# Designing a binder for a STAS/SEC14 domain, one mutation at a time

A proline on an exposed loop gives this site its character: a rigid, greasy knob, ringed by polar backbone and a few acidic side chains. It belongs to a STAS/SEC14 domain-containing protein from Hymenobacter, and the binder is a minibinder of 81 residues. All the structures here, and every gain, loss or tie, are computed estimates, not measurements.

Target sequence: MYHALPARDFLDLTYRDDVCFIINRILRPLAPTEAQEAYALMLDAANQHGCQHWLIDLRRHNTYEPEMLTTFFPQAGDQPGKLTYLAYLVSPMLLADIEGQEDTPLPSHYDNLPFRVQLFVDELAAQEWLTSNH

Starting binder sequence: MSEKQRELRQAVLKGILEVLEEPGVKEKNKKVIEEVKELQKKPDVKVRDIYGVIFKGMGNVAGDLFTALQKLYQQVKASSQ

Predicted structure:
């Protein structure tokens, strides 16, 4: 079942209770304070539902902000013994930029933290990855 | 890489060692400490290699030590702009 969650004009936030996905769709490019708010709202929803599988749709925002993970996760919601899985849905152009920039952390850098990160250009592949990690 | 960037990255590596060599965390960080020392030998250490050791350290520490590693992460990210 799909549940619309409290959101903003720049954010479509949905909870799927059948598979335990929080779906965060950013609807336009965001200012830095709006991006921080989007992550805070998603974190609040994930904590309220005990949800550890996140789809983060960046295709309309077109900016990848990996520092949000180190800022929000370890201090705002660390849950001992639990892994959180983050599937980032990105445009092909953003993916190429992320992979080509030496100053951007790779998904594998997060493997020592209590979350796993993967980048996808295909939404079905992202959802299959989240499902396979239940 | 500019000399200023090189100096900042070496200062960050030194800061990481200071965190990881704290009594109480040093033993579980021995491999990461050796990785940091190997990076210190490089004249042009890459930002992604520094991220690798920072995030390994973050997985092994908590509290003020974790916060210290977050600050070092932000410093090296800023140096790459």
């Amino acid at each position: 079942m799909y549940h619309a969650l409290p959101a903003r004009d720049f954010l479509d936030l949905t909870y799927r209770d059948d598979v335990c996905f929080i779906i965060n769709r950013i609807l336009r490019p965001l200012a830095p304070t709006e991006a921080q708010e989007a992550y805070a709202l998603m974190l609040d929803a994930a904590n309220q539902h005990g949800c550890q599988h996140w789809l983060i749709d960046l295709r309309r925002h077109n900016t990848y902000e990996p520092e949000m993970l180190t800022t929000f996760f370890p201090q705002a919601g660390d849950q001992p013994g639990k892994l959180t899985y983050l599937a980032y849905l990105v445009s092909p152009m953003l993916l190429a930029d992320i992979e080509g920039q030496e100053d951007t952390p790779l998904p594998s850098h997060y493997d020592n933290l209590p979350f796993r990160v993967q980048l996808f250009v295909d939404e079905l592949a992202a959802q299959e990855w989240l499902t396979s990690n239940h | 890489m500019s000399e200023k960037q090189r100096e900042l990255r070496q200062a960050v590596l030194k800061g990481i060692l200071e965190v990881l060599e704290e009594p109480g965390v040093k033993e579980k960080n021995k491999k990461v400490i050796e990785e940091v020392k190997e990076l210190q030998k490089k004249p042009d250490v890459k930002v992604r290699d520094i991220y690798g050791v920072i995030f390994k350290g973050m997985g092994n520490v908590a509290g003020d030590l974790f916060t210290a590693l977050q600050k070092l992460y932000q410093q090296v990210k800023a140096s790459s702009q």

The proline is the target's Pro105. In the starting model, three binder aromatics touch it: Tyr51 and Phe55 from helix 3, and Tyr73 from helix 4. Beside them, the binder's Arg48 reaches along the target loop, its side chain hydrogen-bonding to the backbone of Ile98, Glu99, Gln101 and Thr104. Binder Lys56 sits against Asn112, and binder Gln70 hydrogen-bonds to the backbone of Thr70.

Each mutant below is compared with the running best, which changes only when a mutant is predicted to beat it.

## 1. Y51M

Tyr51 sits mid-helix 3, facing the target loop. Is swapping it for methionine, flexible and without a ring, bad news for binding?

Result: No, neither good nor bad; predicted affinity is about the same. The running best stays as it was. Tyr51 hydrogen-bonds to the backbone of Asp103 and touches Asp103, Thr104, Pro105 and His109. Met51 keeps only Asp103 and Pro105. Methionine is still large and greasy, which probably preserves the contact with the proline.

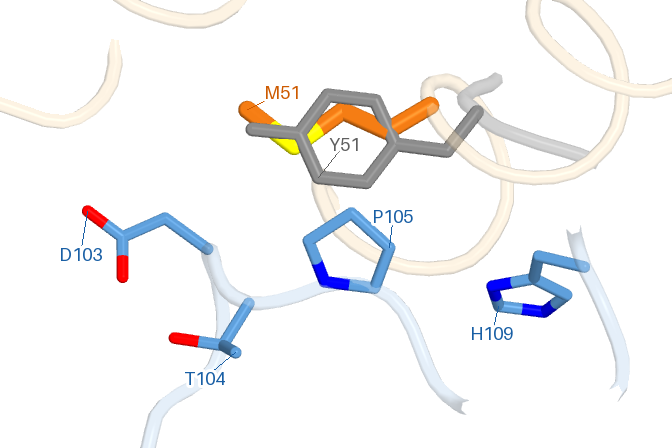
Close-up of Y51M, with the old side chain in gray, the new one in orange and target residues Asp103, Thr104, Pro105 and His109 in blue. Throughout, dashed lines are the polar contacts of just the one model drawn; the description keeps to bonds found in a majority of the models.

## 2. Y73E

Tyr73 is on helix 4, across from Tyr51. Is the effect of Y73E on affinity positive, negative or null?

Result: Negative, and by a large predicted margin, so Tyr73 stays. The tyrosine lies against the target's Glu67 and Pro105. With glutamate, the model no longer settles on a binding pose that can be trusted, so there are no new contacts to read. A likely reason is that a charged side chain cannot replace an aromatic ring against proline.

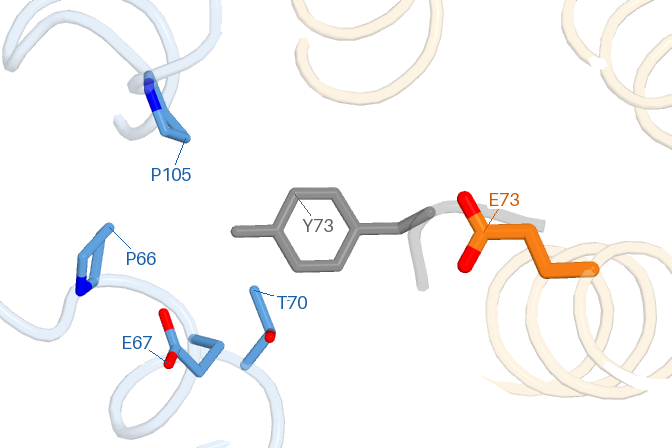
Close-up of Y73E, the variant laid onto the earlier design's pose, near target residues Pro66, Glu67, Thr70 and Pro105.

## 3. Y51L + Y73E

This double mutant places leucine at 51 and glutamate at 73. How does it compare with the running best in affinity for the target?

Result: It falls far short in the prediction, and neither mutation is kept. Again the model offers no dependable pose. The tyrosines at both positions touch Pro105, so two aromatic contacts with it are removed together. Y73E alone was already predicted to be very damaging, so this pair says little about what leucine does at 51.

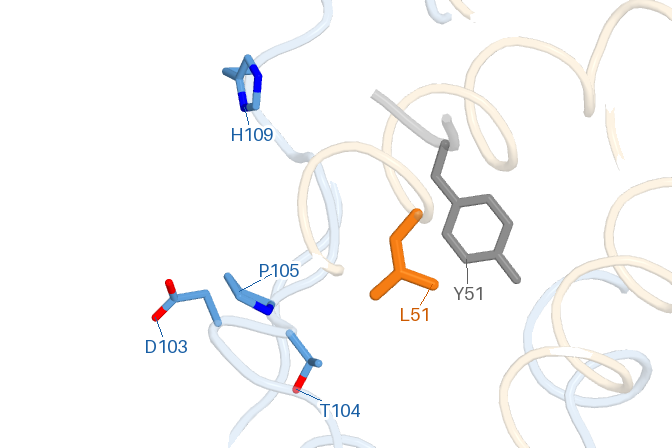
Close-up of Y51L, from the double mutant, with target residues Asp103, Thr104, Pro105 and His109.

## 4. R48N

Arg48 is near the start of helix 3. Would trading it for asparagine, which is shorter and uncharged, hurt how this binder sticks to the target?

Result: Yes, it's predicted to hurt, and badly. Arg48 remains in the running best. Besides its four hydrogen bonds to the target's backbone, the arginine side chain lies against Glu102, Leu106 and His109. The asparagine mutant yields no pose worth reading. Asparagine can form hydrogen bonds too, but it is probably too short to cover the same stretch of loop.

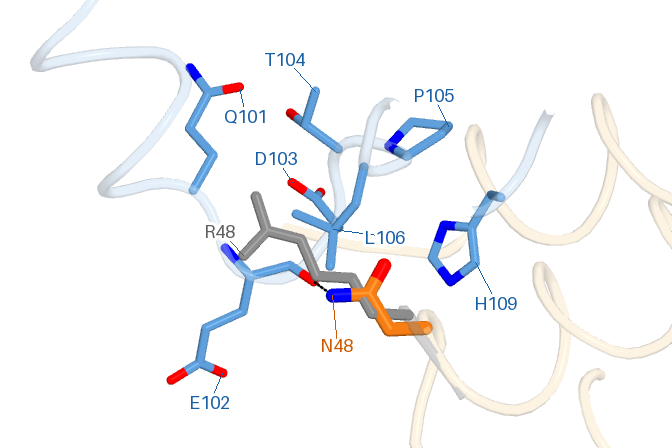
Close-up of R48N, with target residues Gln101, Glu102, Asp103, Thr104, Pro105, Leu106 and His109.

## 5. F55L + F66H

Here two phenylalanines change at once: Phe55 on helix 3 becomes leucine, and Phe66 on helix 4 becomes histidine. Following F55L + F66H, how does the binder compare with the running best?

Result: It is predicted to bind better, and both mutations carry forward. Leu55 keeps the old contacts with Pro105, His109 and Tyr110, and adds Leu113. Phe66 was only marginally near Thr70 and Leu113, whereas His66 hydrogen-bonds to the target's Gln75. Binder Met58 now also meets Thr70, though the side-chain hydrogen bonds from Tyr51 to Asp103 and from Gln70 to Thr70 disappear. Leucine plausibly suits this greasy patch, but the pair was tested together, so neither mutation can claim the gain.

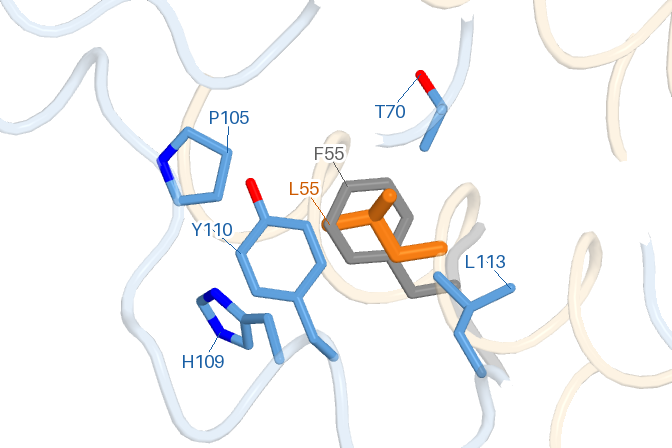
Close-up of F55L, from the double mutant, with target residues Thr70, Pro105, His109, Tyr110 and Leu113.

## 6. Y51L

Leucine returns at position 51, this time alone and on the updated running best. Is it bad news for binding?

Result: Yes, it's bad news: predicted affinity is worse, and Tyr51 stays. The tyrosine touches Asp103, Thr104 and Pro105; Leu51 loses Thr104. Elsewhere, binder Lys77 moves its salt bridge from Glu67 to Asp103. Leucine is smaller than tyrosine and probably covers less of the loop. Methionine also gave up Thr104 without a predicted penalty, but in the earlier background, so the contacts alone don't settle the difference.

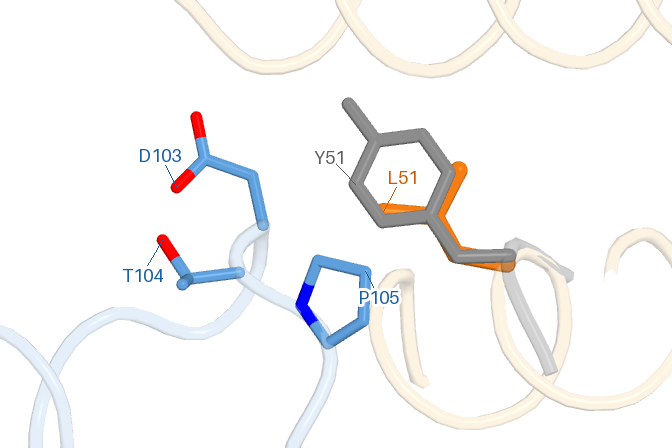
Close-up of Y51L, with target residues Asp103, Thr104 and Pro105.

## 7. R48Y

Tyrosine replaces Arg48, exchanging a long positive charge for a neutral ring. Is the effect on affinity positive, negative or null?

Result: Negative, with a large predicted loss. Arg48 stays. In the running best its side chain hydrogen-bonds to the backbone of Ile98, Gln101 and Thr104, and lies against Glu102, Leu106 and His109. No reliable pose emerges for the tyrosine mutant. Tyrosine carries no positive charge to offer Glu102 and has less hydrogen-bonding capacity, which may be why it fails to stand in.

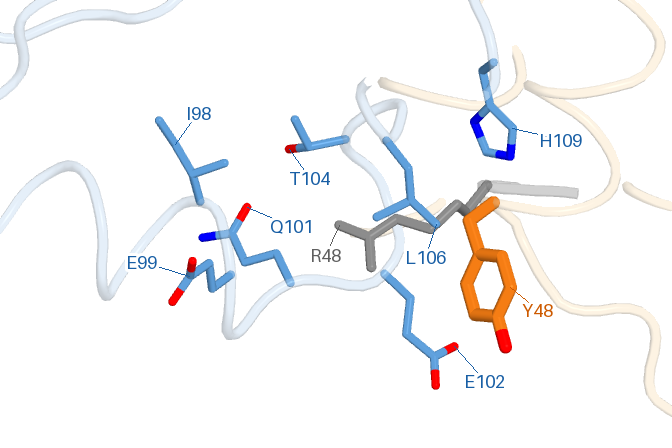
Close-up of R48Y, with target residues Ile98, Glu99, Gln101, Glu102, Thr104, Leu106 and His109.

## 8. V47A + L55E

Two helix 3 residues change: Val47 is trimmed to alanine, and Leu55 becomes glutamate. How does this mutant compare with the running best in affinity?

Result: It is predicted to fall far short, and both mutations are dropped. Val47 touches the target's Asp103, while Leu55 nestles among Pro105, His109, Tyr110 and Leu113. The mutant has no pose that can be relied on. A negative charge in Leu55's mostly greasy surroundings is a plausible culprit, but V47A came along with it, so the blame can't be assigned from this result.

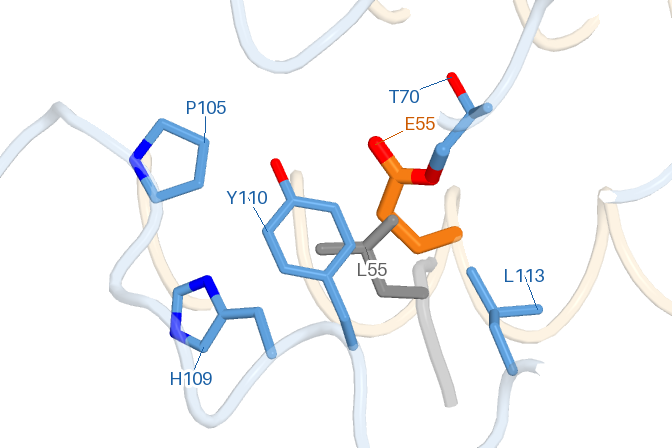
Close-up of L55E, from the double mutant, with target residues Thr70, Pro105, His109, Tyr110 and Leu113.

## 9. G63S

Gly63 lies in the loop before helix 4. Would giving it serine's small polar side chain hurt how this binder sticks to the target?

Result: Yes, it's predicted to hurt, and glycine is retained. The backbone of Gly63 hydrogen-bonds to the target's Gln75; Ser63 is left with only a marginal contact there. Hydrogen bonds from binder Asn60 to Asn112 and from Gln70 to Thr71 go as well, while binder Arg9 gains a salt bridge with Glu102. Perhaps even a small side chain is unwelcome where glycine had none.

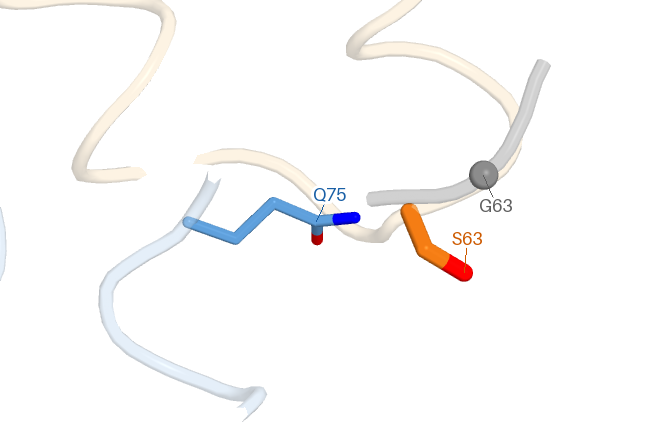
Close-up of G63S, with target residue Gln75.

## 10. Y73R

Position 73 now receives a positive charge. Following Y73R, how does the binder compare with the running best in its binding to the target?

Result: It is predicted to bind far worse, and Tyr73 stays. The tyrosine touches Glu67 and Pro105, and arginine might have been expected to attract that glutamate. Instead, the model finds no pose it can stand behind. As with Y73E, the simplest inference is that a charged chain does not make up for the lost ring.

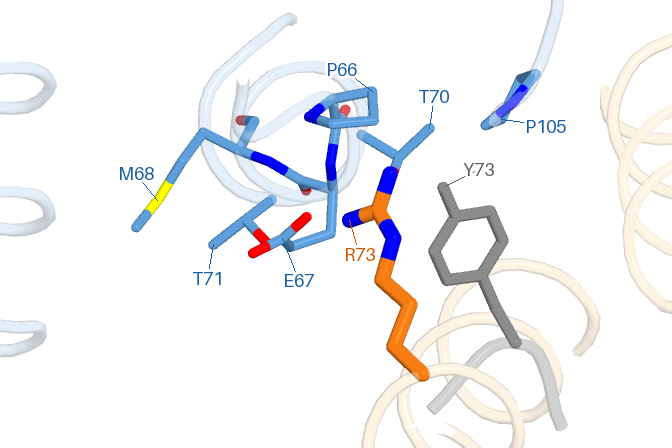
Close-up of Y73R, the variant laid onto the earlier design's pose, near target residues Pro66, Glu67, Met68, Thr70, Thr71 and Pro105.

## 11. G52Y

Gly52 sits beside Tyr51 on helix 3. Is filling this bare spot with a large aromatic bad news for binding?

Result: No, neither good nor bad; predicted affinity is about level, and Gly52 remains. Glycine was barely in reach of the target's His109, and Tyr52 lies squarely against it. Gln70 also gains a hydrogen bond to the backbone of Glu67, but Tyr51 loses Thr104. The new aromatic contact may simply be offset by changes nearby.

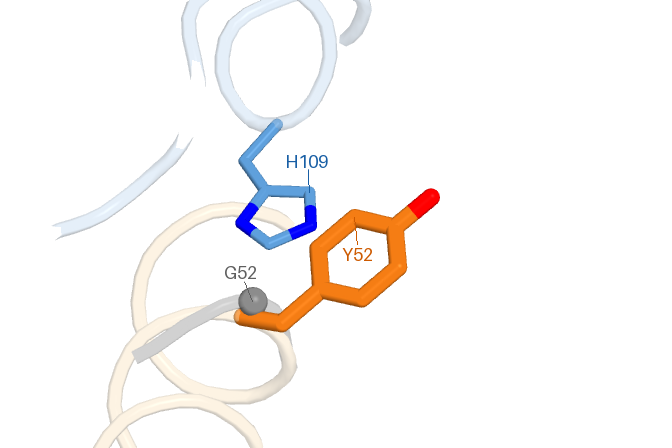
Close-up of G52Y, with target residue His109.

## 12. S80N

Ser80 is close to the binder's C-terminus, at the end of helix 4. Is the effect of S80N on affinity positive, negative or null?

Result: Positive, by prediction, and Asn80 joins the running best. Its own contacts hardly explain this: both serine and asparagine are only marginally near the target's Asp103. The one listed gain is elsewhere, an additional hydrogen bond from Arg48 to Thr104. Whether that accounts for the improvement is unclear.

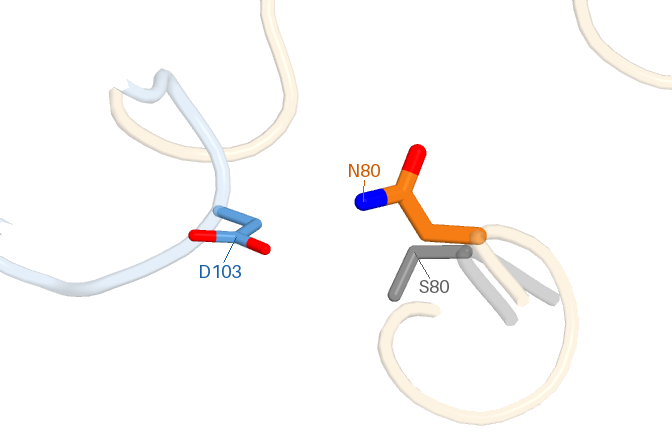
Close-up of S80N, with target residue Asp103.

## 13. L55Q

Leu55 becomes glutamine, polar but uncharged, with no other mutation alongside. How does it compare with the running best in affinity?

Result: It falls far short in the prediction, and Leu55 stays. The leucine's contacts are Pro105, His109, Tyr110 and Leu113; the glutamine mutant gives no trustworthy pose to set against them. Polarity alone, without charge, seems poorly suited to this spot.

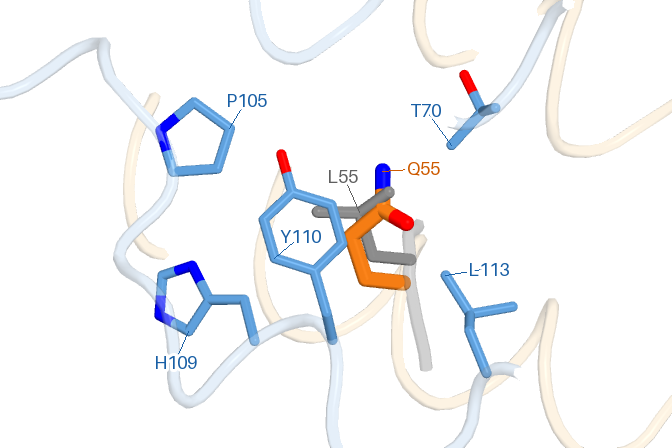
Close-up of L55Q, with target residues Thr70, Pro105, His109, Tyr110 and Leu113.

## 14. R48Y

The same arginine-to-tyrosine mutation is tried again, now in the background carrying Asn80. Would it hurt how this binder sticks to the target?

Result: Yes, it's predicted to hurt, again severely, so Arg48 stays. This time the new contacts can be read. Tyr48 lies against Glu102, Asp103 and Leu106, but the arginine's hydrogen bonds to Ile98, Gln101 and Thr104 are absent. Tyr51 also loses Thr104. Touching the loop is apparently not enough without arginine's charge and hydrogen bonds.

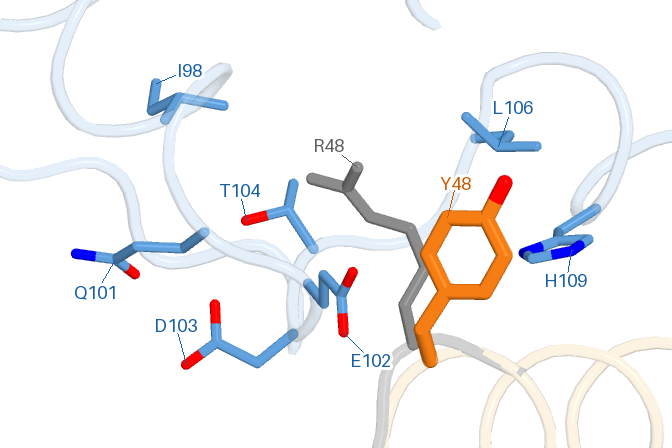
Close-up of R48Y in the later background, with target residues Ile98, Gln101, Glu102, Asp103, Thr104, Leu106 and His109.

## 15. H66F

His66 on helix 4 reverts to the starting phenylalanine, while Leu55 and Asn80 remain. Following H66F, how does the binder compare with the running best?

Result: It is predicted to bind better, and Phe66 is carried forward. His66 lay against the target's Gln75; Phe66 meets Pro74 instead. Gln70 loses hydrogen bonds to Thr70 and Thr71, so the gain comes despite some polar losses. A greasy aromatic against proline is a reasonable explanation.

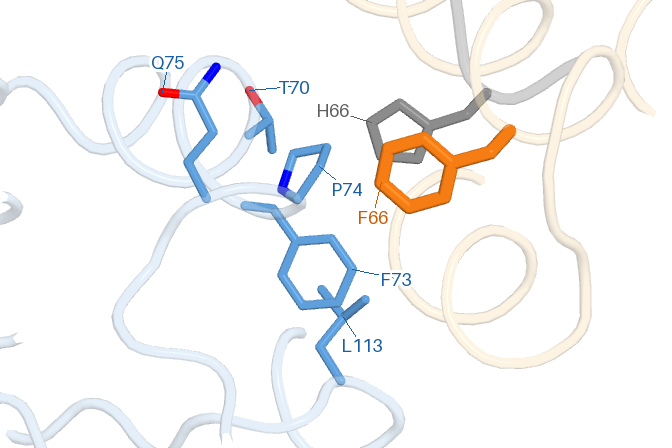
Close-up of H66F, with target residues Thr70, Phe73, Pro74, Gln75 and Leu113.

## 16. L55W

Leu55 is replaced by tryptophan, the largest side chain available. Is that bad news for binding?

Result: Yes, it's bad news, with a large predicted loss, and Leu55 stays. Leucine fits among Pro105, His109, Tyr110 and Leu113, whereas the tryptophan mutant leaves the model without a convincing pose. Tryptophan is greasy enough, so its bulk is the likelier problem.

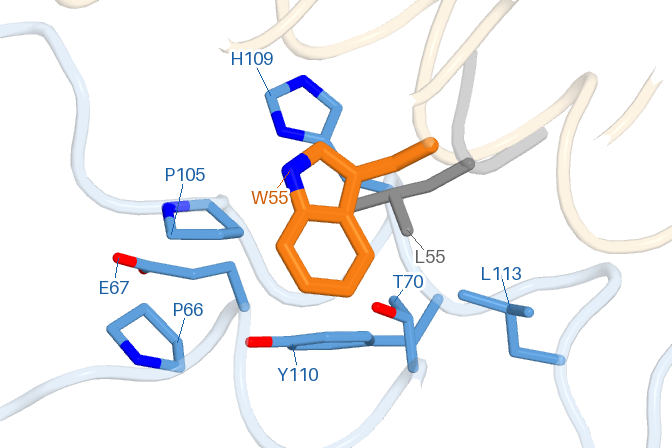
Close-up of L55W, with target residues Pro66, Glu67, Thr70, Pro105, His109, Tyr110 and Leu113.

## The final design

The overall best is the mutant from trial 15. It differs from the start by F55L + S80N, since position 66 has returned to phenylalanine, and it is predicted to be far better than the starting binder.

Final binder sequence: MSEKQRELRQAVLKGILEVLEEPGVKEKNKKVIEEVKELQKKPDVKVRDIYGVILKGMGNVAGDLFTALQKLYQQVKASNQ

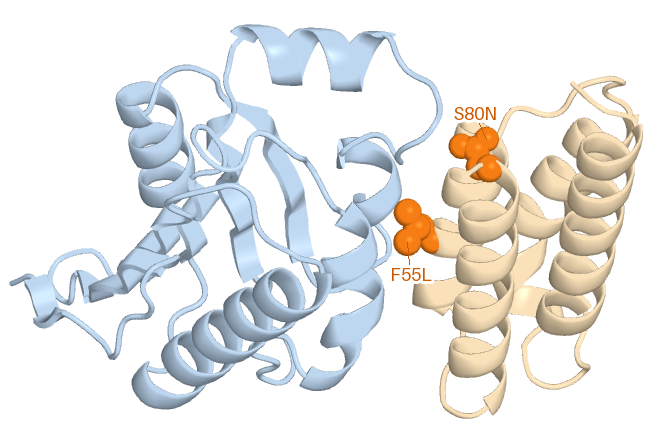
The whole final complex, with the target in pale blue, the binder in pale orange and the side chains that differ from the start as orange spheres.

## What this target wants from a binder

The predictions favor a greasy center with a polar, positively charged rim. At 55, they favor a medium-sized hydrophobic side chain touching Pro105, His109, Tyr110 and Leu113. Leucine serves well and the starting phenylalanine was workable, but glutamine and tryptophan were each predicted to be very costly. Glutamate looks equally unsuitable, though it was tested only alongside V47A.

Position 73 calls for tyrosine against Pro105 and Glu67; neither a negative nor a positive charge replaces it. Position 51 is more forgiving: tyrosine is the safe choice, methionine was neutral in the starting background, and leucine was worse in a later one. At 66, phenylalanine against Pro74 is favored over histidine.

On the rim, Arg48 is the residue to protect. Its side chain hydrogen-bonds along the loop's backbone beside Glu102, and neither asparagine nor tyrosine substitutes for it. In the final model, binder Lys46 and Lys77 add salt bridges to Glu102 and Glu67, which suits an acidic rim, although neither lysine was itself mutated.

Finally, Gly63 is best left bare, filling Gly52 brings no predicted benefit, and S80N helps for reasons the contacts don't make clear. The things to avoid are charge or polarity in the greasy center, excess bulk at 55, and the loss of arginine at 48.